The target was a bacterial GIY-YIG domain-containing protein.

Target sequence: MSIKLPYYVYFLQSIKHGSFYIGVTNNIERRIKEHNRGQSKSTVTKRPWELKKIEKFSSIEEAYQRERWLKRQKSRIIIEKIIEDKNNIGE

Starting nanobody, numbered sequentially along the chain: QVQLVESGGGLVRTGGSLRLSCAASGSTLSGFWTKWYRQAPGLQREWIATIYSSGIPIYASSVEGRFTGSRENEETVYLYLNNLEPEDTAVYYCEVIDLSDVRYYWGQGTQVTVSS

The predicted pose of the binder on its target:
């Protein structure tokens, strides 16, 4: 196989609390199931989590750079704008 | 482009059942996520179920035990609504997520009305 699987930055929102969580994974479905099963310490107390958006990258390094940038902003408004910009249709 | 049509809504009495469908044209739904939401007048949209690409569902606590989601063929996801109550009255719609291409699709919704 010459094609590497992509990496994703994903955005979760807590159903009960409204807070956001940002993570990186190469397997969205597995990782979201883990969060909602309580298998991640950082997300267990605010379950359940709804997936709001994903961003696809060709390398783990690019995905981690994006994640770090997002976390450094510490801005709910920025997160909300990114989530609202689904399908990224340029006009 | 994937186009989605929800159907199966209608008027039922308390305790009744309905089967909603989210049907795709232009693609299959195998390998995609399908999420069900509902919105009653004057209220915010409420997430109620996600059917993972594997076909495994998860539910909001408000509907667990009464609603069942399943993907029974490659083009259609169903939501079975049982033991309906007036509080379940809403427009129900599906969102489909193509994880591979990072695309999101919405249907127009189907009205469910539960009378006493």
């Amino acid at each position: 196989m010459s094609i590497k699987l992509p990496y994703y930055v994903y955005f979760l929102q807590s159903i009960k609390h409204g807070s956001f969580y940002i993570g990186v994974t190469n397997n969205i479905e597995r990782r979201i199931k883990e969060h909602n099963r309580g298998q991640s310490k950082s997300t267990v107390t605010k379950r359940p989590w709804e997936l709001k958006k994903i961003e696809k990258f060709s390398s783990i390094e690019e995905a981690y750079q994006r994640e770090r940038w997002l976390k450094r902003q510490k801005s709910r408004i920025i997160i909300e704008k990114i989530i609202e910009d689904k399908n990224n249709i340029g006009e | 482009q994937v186009q989605l049509v929800e159907s199966g809504g209608g008027l039922v009495r308390t305790g009744g059942s309905l089967r909603l469908s989210c049907a795709a044209s232009g693609s299959t739904l195998s390998g995609f996520w399908t999420k069900w939401y509902r919105q009653a007048p004057g209220l915010q949209r409420e997430w109620i179920a996600t059917i993972y690409s594997s076909g495994i569902p998860i539910y909001a606590s408000s509907v667990e035990g009464r609603f069942t989601g399943s993907r029974e063929n490659e083009e259609t996801v169903y939501l079975y609504l049982n033991n309906l109550e007036p509080e379940d009255t809403a427009v129900y719609y599906c969102e489909v997520i193509d994880l591979s291409d990072v695309r999101y699709y919405w249907g127009q919704g189907t009205q469910v009305t539960v009378s006493s």

Every structure and binding outcome here was computed rather than measured.

## Candidate 1: K35Y/S100W

Let's talk about K35Y/S100W. It was predicted to hurt binding badly compared with the starting design, our first reference. In CDR1, Lys35 had formed a salt bridge with the target's Glu50 and a hydrogen bond to the backbone of its Leu51. In CDR3, Ser100 had used its backbone to hydrogen-bond to target Lys56. The candidate had no reliable pose. Losing the charge pair was a plausible cause, although the bulky tryptophan could also have contributed.

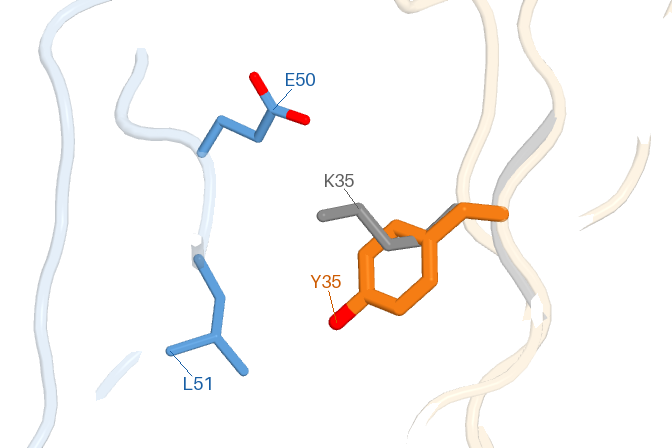
K35Y overlaid on the reference pose near target Glu50 and Leu51, with the old side chain gray, the new one orange and target residues blue. Each close-up shows one of several predicted models, with close polar atoms joined by dashes; the description keeps to bonds found in a majority of the models.

## Candidate 2: K35F/R103Q

Next came K35F/R103Q. Predicted outcome: a large loss of affinity, with no dependable pose. Arg103 in CDR3 had made no consistent contact, so suspicion fell on position 35. Phenylalanine can replace neither the charge of lysine nor its hydrogen bond to the target's backbone.

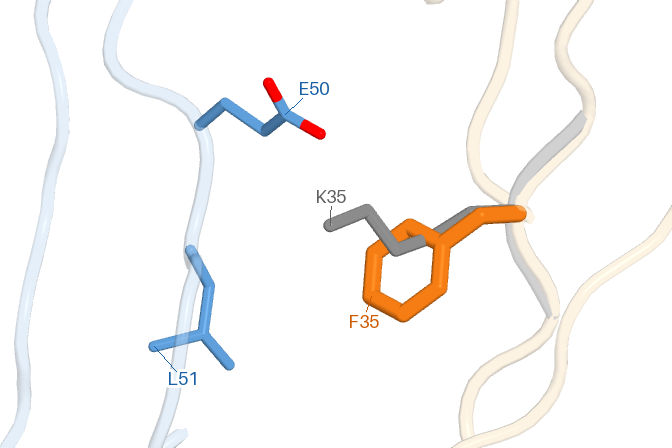
K35F overlaid on the reference pose, with target Glu50 and Leu51.

## Candidate 3: I58N

Variant I58N, modelled against the target, showed a loss in predicted affinity. Ile58 in CDR2 had only grazed target Asn36, yet with asparagine the binder could not be placed with confidence. So light a contact hardly explained the result, though the site may prefer a nonpolar side chain.

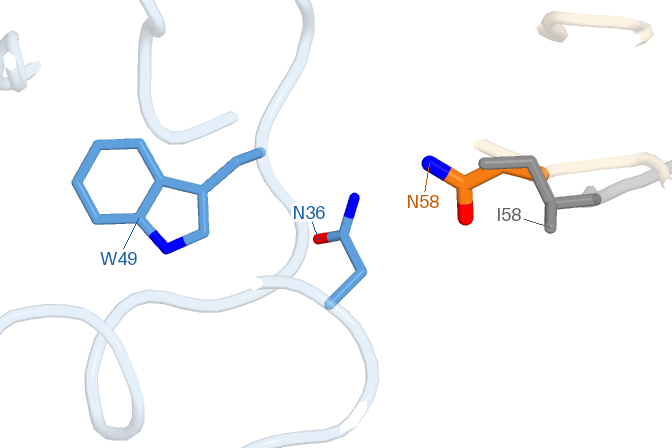
I58N beside target Asn36 and Trp49.

## Candidate 4: Y52L/Y59W

Let's turn to Y52L/Y59W, both in CDR2. The pair helped predicted binding and became the reference. Leu52 rested against the target's helical Glu29 and Lys33, as the tyrosine had. Trp59 brushed target Pro48, where Tyr59 had lacked a steady partner. A more compact fit on the helix or the added touch might have helped, but neither mutation was tested alone.

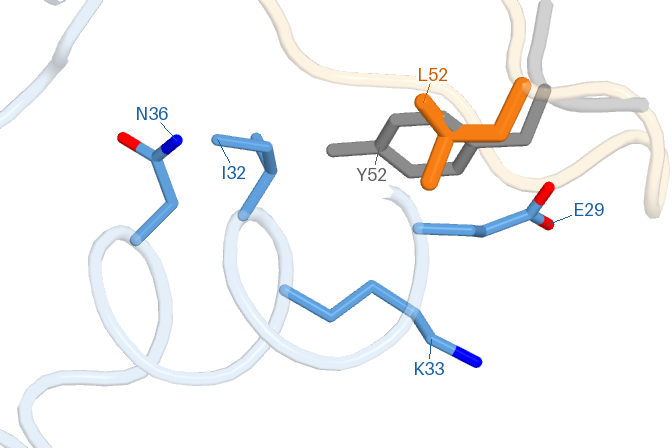
Y52L with target Glu29, Ile32, Lys33 and Asn36.

## Candidate 5: S53R/E95K

For S53R/E95K, the predicted outcome was a steep loss of affinity. Ser53 in CDR2 had hydrogen-bonded to target Glu29 through both backbone and side chain, and Glu95 in CDR3 had formed a salt bridge with target Lys86. No convincing pose remained. Arginine may have been too long for the serine's place, while Lys95 would have faced another positive charge.

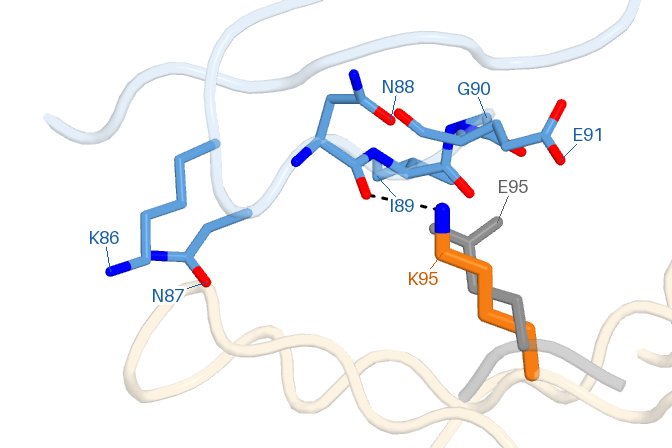
E95K beside the target stretch from Lys86 to Glu91.

## Candidate 6: L52T/I58V

Variant L52T/I58V came out with much lower predicted affinity and an uncertain pose. In the reference, Leu52 lay against target Glu29 and Lys33, and Ile58 now sat against target Asn36. Both mutations shortened side chains facing the same helix, and threonine also added polarity, so the packing there may have loosened.

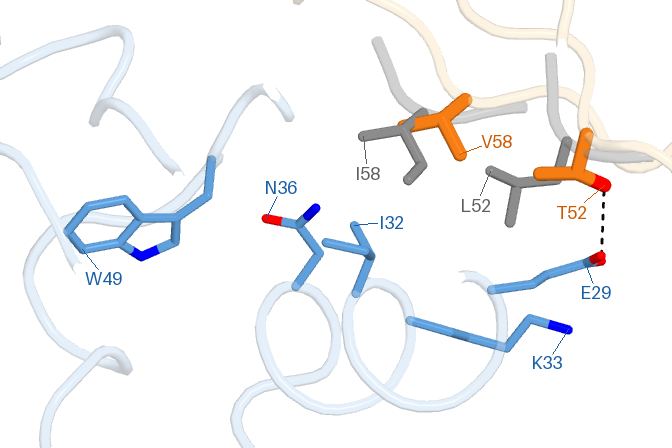
L52T and I58V with target Glu29, Ile32, Lys33, Asn36 and Trp49.

## Candidate 7: W33F

Let's talk about W33F, in CDR1. It greatly helped predicted binding and became the reference. Trp33 had packed against the target's Ile28, Glu29, Ile32 and Leu51, with a hydrogen bond to Glu29. Phenylalanine kept all four neighbors but gave up that bond, and the binder's Leu99 lost its packing on target Ile54.

The gain therefore did not come from new contacts. The smaller, wholly nonpolar ring probably fitted this largely hydrophobic patch better, while the binder's Ser53 and Ser54 still supplied hydrogen bonds to Glu29.

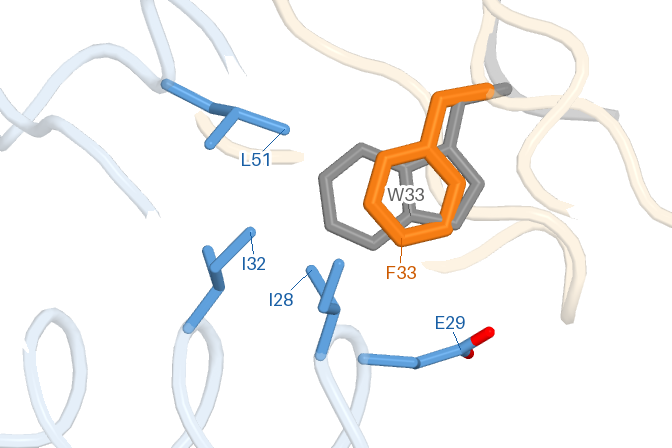
W33F among target Ile28, Glu29, Ile32 and Leu51.

## Candidate 8: I58M/W59S/Y104W

Next was I58M/W59S/Y104W. Predicted outcome: a large loss of affinity. Met58 only skimmed target Ile32 and Asn36, and Ser59 lost the touch on target Pro48. In CDR3, Tyr104 had packed on target Lys53 and Lys86 and hydrogen-bonded to the backbone of target Ile54. Tryptophan extended the packing to target Leu51 and Lys52 but dropped that bond.

Elsewhere, Leu99 gained packing on target Ile28 and Glu29, while Phe33 left Ile28 and Ser54 lost its bonds to Glu29. The extra packing apparently could not make up for the disturbed anchors.

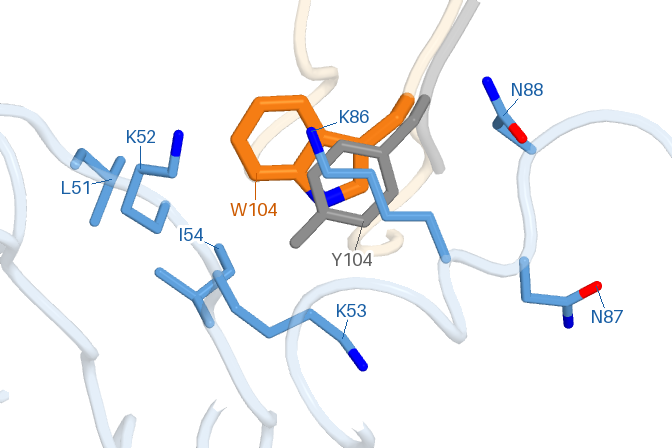
Y104W with target Leu51 to Ile54 and Lys86 to Asn88.

## Candidate 9: S54V

Variant S54V, modelled against the target, suffered a large loss in predicted affinity. Ser54 in CDR2 had bonded to target Glu29 through its backbone and its hydroxyl. With valine the binder adopted a different pose, in which this residue lay against target Leu51 and Lys52. The serine's hydrogen bonds thus seemed to help set the binder's orientation.

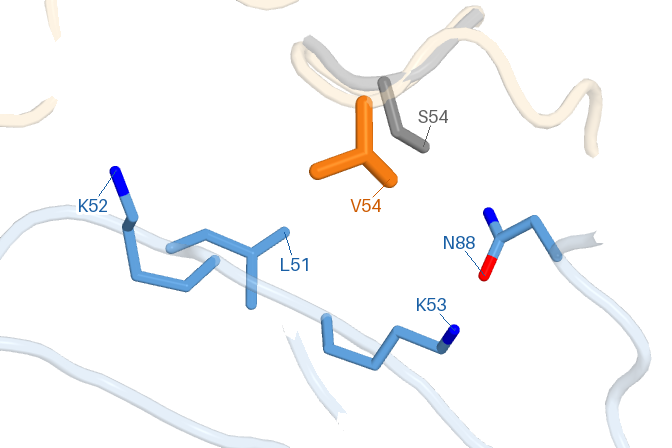
S54V with the earlier binder overlaid on the new pose, near target Leu51, Lys52, Lys53 and Asn88.

## Candidate 10: S54H/W59V/Y104T

Let's consider S54H/W59V/Y104T. It was predicted to hurt binding severely, and no trustworthy pose emerged. It replaced the serine that held target Glu29, the tryptophan near target Pro48 and the tyrosine that reached the backbone of target Ile54. Disturbing hydrogen bonds in two loops at once was the likely problem.

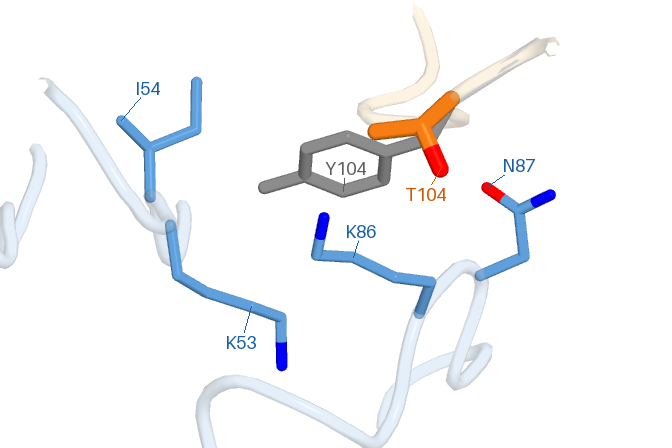
Y104T overlaid on the reference pose, with target Lys53, Ile54, Lys86 and Asn87.

## Candidate 11: K35F/Y104S

For K35F/Y104S, the predicted outcome was a major loss of affinity, without a settled pose. Phe35 could not pair with target Glu50, and Ser104 was presumably too short to pack on target Lys53 and Lys86 or reach the backbone of Ile54. Either might have sufficed.

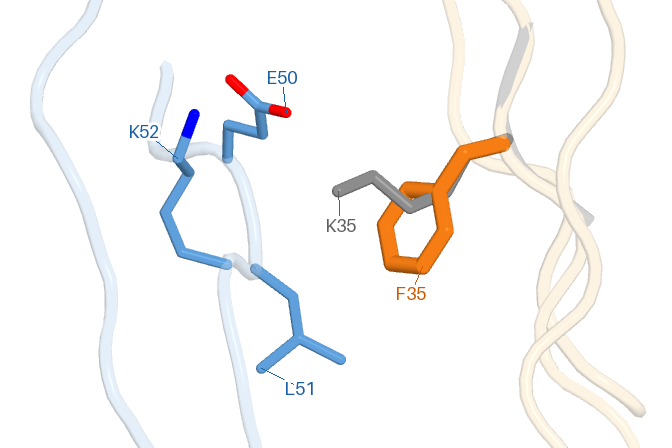
K35F overlaid on the reference pose, with target Glu50, Leu51 and Lys52.

## Candidate 12: S100I/Y104R

Variant S100I/Y104R showed a sharp drop in predicted affinity and no reliable pose. Ser100 had bonded to target Lys56 through its backbone, which isoleucine could in principle still do. Arginine was the more obvious suspect, since it put a positive charge where the tyrosine ring had lain against target Lys53 and Lys86.

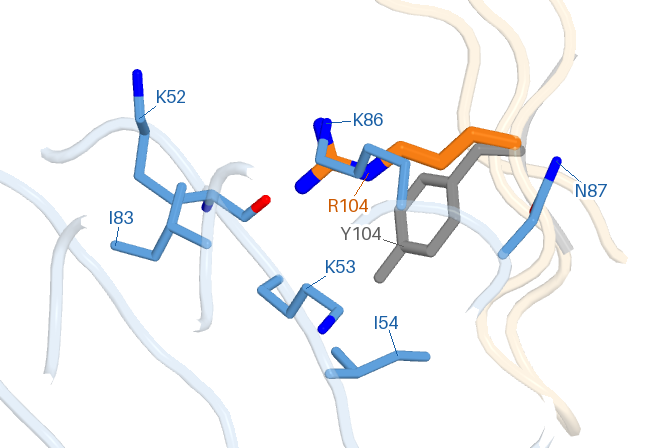
Y104R overlaid on the reference pose, with target Lys52, Lys53, Ile54, Ile83, Lys86 and Asn87.

## Candidate 13: L52A/L99F/Y104H

Let's look at L52A/L99F/Y104H. It hurt predicted binding greatly and left the pose unresolved. Alanine removed most of the side chain that had covered target Glu29, Ile32 and Lys33. Phenylalanine added bulk in CDR3, where Leu99 had lightly touched target Tyr8, Ile28 and Ile54. Histidine kept a ring at 104 but probably lacked tyrosine's reach. Their effects could not be separated.

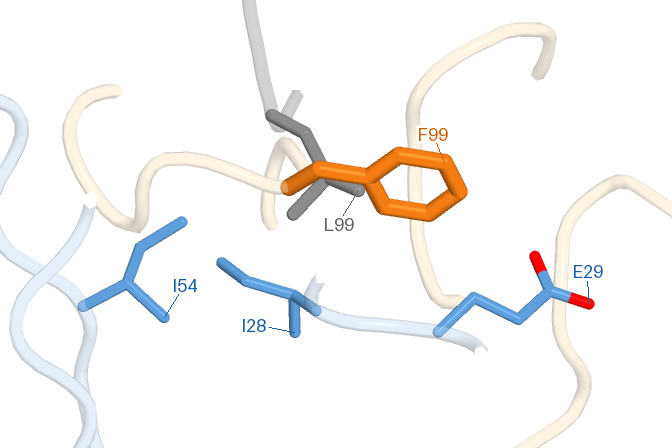
L99F overlaid on the reference pose, with target Ile28, Glu29 and Ile54.

## Candidate 14: L52I/R103T

Then came L52I/R103T. Predicted outcome: a large loss of affinity. Ile52 kept target Glu29 and Lys33 but lost leucine's contact with Ile32. Arg103 had by now come to rest on target Ile89, whereas threonine only grazed that residue and its neighbors Asn87 and Gly90. Packing thinned at both sites, although these modest changes did not fully explain so large a drop.

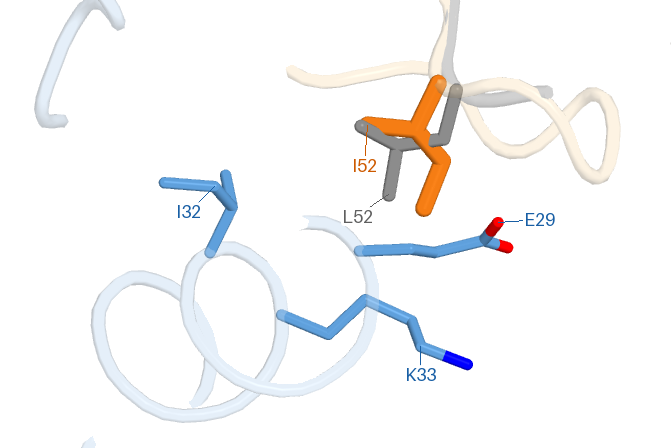
L52I with target Glu29, Ile32 and Lys33.

## Candidate 15: Y104I

Variant Y104I, modelled against the target, lost a great deal of predicted affinity. This candidate isolated position 104. Isoleucine kept only a faint contact with target Lys86, losing the packing on target Lys53 and the bond to the backbone of Ile54. New packing of the binder's Ile56 on target Lys33 did not compensate. The site appeared to need both a flat ring against the lysines and a hydroxyl at its tip.

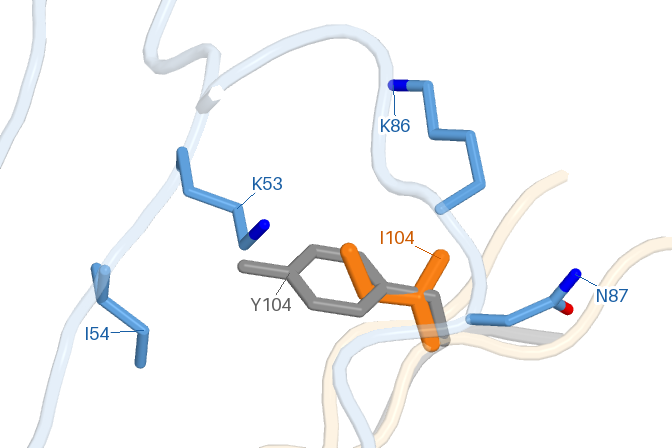
Y104I with target Lys53, Ile54, Lys86 and Asn87.

## Candidate 16: I97T

Let's talk about I97T, in CDR3. It was predicted to hurt binding badly, and the pose became uncertain. Ile97 had made only light contact with target Leu51 and Ile54, too little to account for this. Perhaps it supported the loop's shape, or a hydroxyl was unwelcome beside those nonpolar residues.

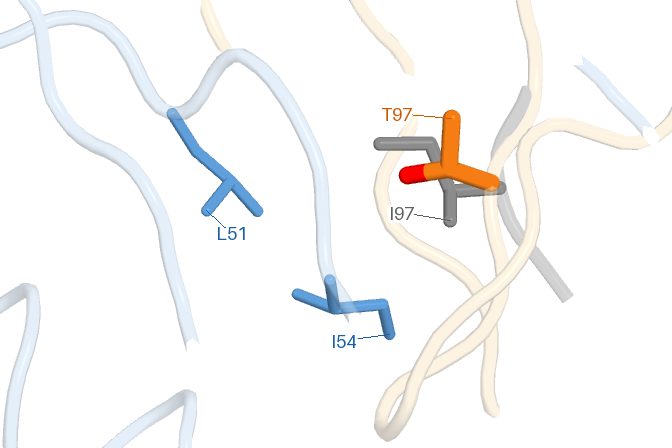
I97T overlaid on the reference pose, with target Leu51 and Ile54.

## Candidate 17: F32K/I56D/S100E

For F32K/I56D/S100E, the predicted outcome was a gain of affinity, and it became the reference. Position 32 in CDR1 had no steady contact before or after. In CDR2, Ile56 had merely brushed target Lys33 and Arg37; aspartate packed on Lys33 and formed salt bridges with both, despite lying near the like-charged target Glu29. Glu100 kept the backbone bond to target Lys56 and added a salt bridge to it, while Leu99 regained its packing on target Ile54.

Matching acidic side chains to basic target residues was the likely benefit, but no single mutation could be credited.

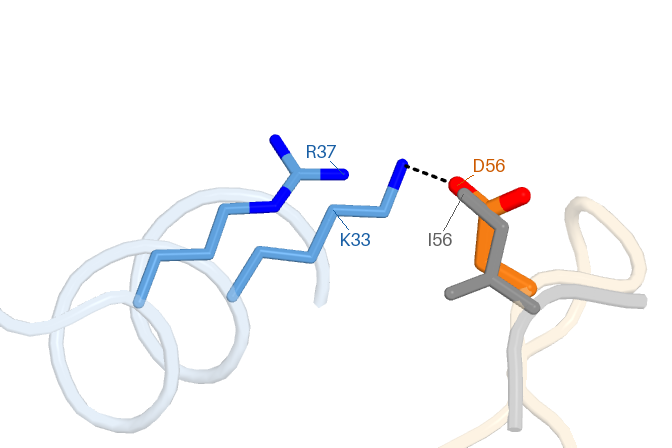
I56D with target Lys33 and Arg37.

## Candidate 18: P57T/W59Y/L99P

Variant P57T/W59Y/L99P showed a heavy loss in predicted affinity, with no credible pose. In CDR2, Pro57 had no steady partner and Trp59 only brushed target Pro48. Leu99, however, had packed on target Ile54 and made a backbone hydrogen bond to target Tyr8. Proline lacks an amide hydrogen and restricts the backbone, so it may have distorted CDR3, just as removing Pro57 may have loosened CDR2.

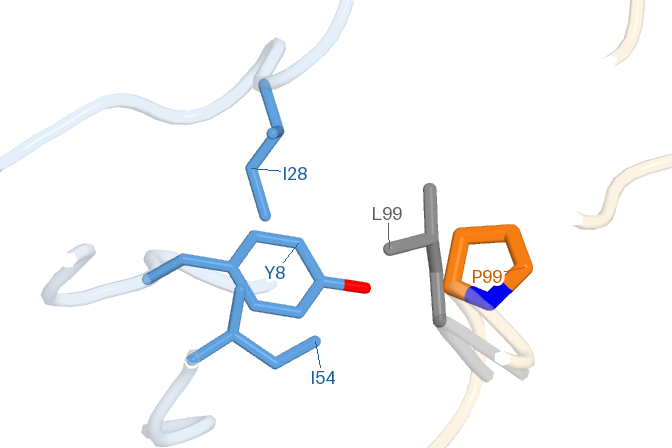
L99P overlaid on the reference pose, with target Tyr8, Ile28 and Ile54.

## Candidate 19: I58V

Let's take I58V on its own. It left predicted binding about the same, and the reference stayed. Valine still packed on target Asn36, and the binder's Leu52 picked up target Ile32. A smaller nonpolar residue was thus tolerated, which pointed to L52T as the likelier culprit in candidate 6, although the background had since changed.

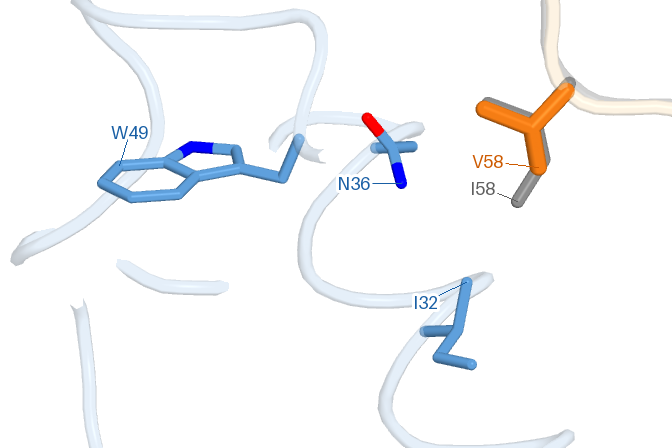
I58V with target Ile32, Asn36 and Trp49.

## What the target wanted

The best design was candidate 17, which carried F32K/W33F/Y52L/I56D/Y59W/S100E. It had a confidently modelled interface and far better predicted binding than the start.

Final sequence: QVQLVESGGGLVRTGGSLRLSCAASGSTLSGKFTKWYRQAPGLQREWIATILSSGDPIWASSVEGRFTGSRENEETVYLYLNNLEPEDTAVYYCEVIDLEDVRYYWGQGTQVTVSS

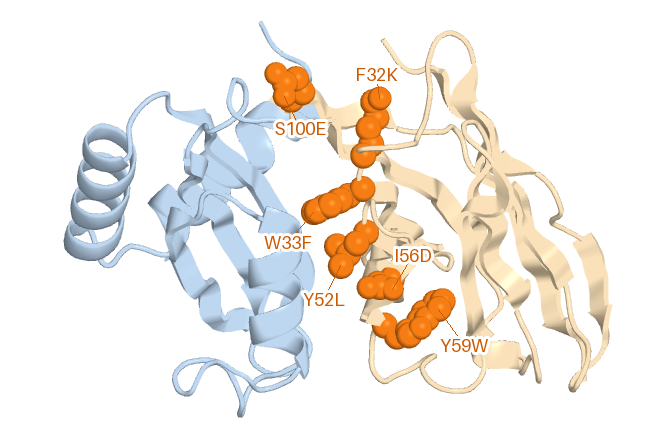
The final complex, with the target pale blue, the binder pale orange and the side chains that differ from the start as orange spheres.

Against the target's helix, the predictions favored compact nonpolar side chains: Phe33 on target Ile28, Glu29 and nearby Leu51, Leu52 on target Glu29 and Lys33, and isoleucine or valine at 58 on target Asn36. Beside them, the small, polar Ser53 and Ser54 held target Glu29.

Along the target's strands, they favored keeping Lys35 on target Glu50, supported by the untested framework residues Tyr37 and Trp47. In CDR3, Leu99 and Val102 covered target Ile54, and Tyr104 bonded to its backbone while packing on target Lys53 and Lys86. Acidic residues at 56 and 100 appeared to suit the target's Lys33/Arg37 pair and Lys56, respectively.

The predictions argued against replacing Ser54 or Tyr104 and against polar residues at 58 or 97. With less certainty, since the mutations came in combinations, they also disfavored aromatics at 35, shorter or beta-branched residues at 52, proline at 99 and positive charges facing the target's lysines.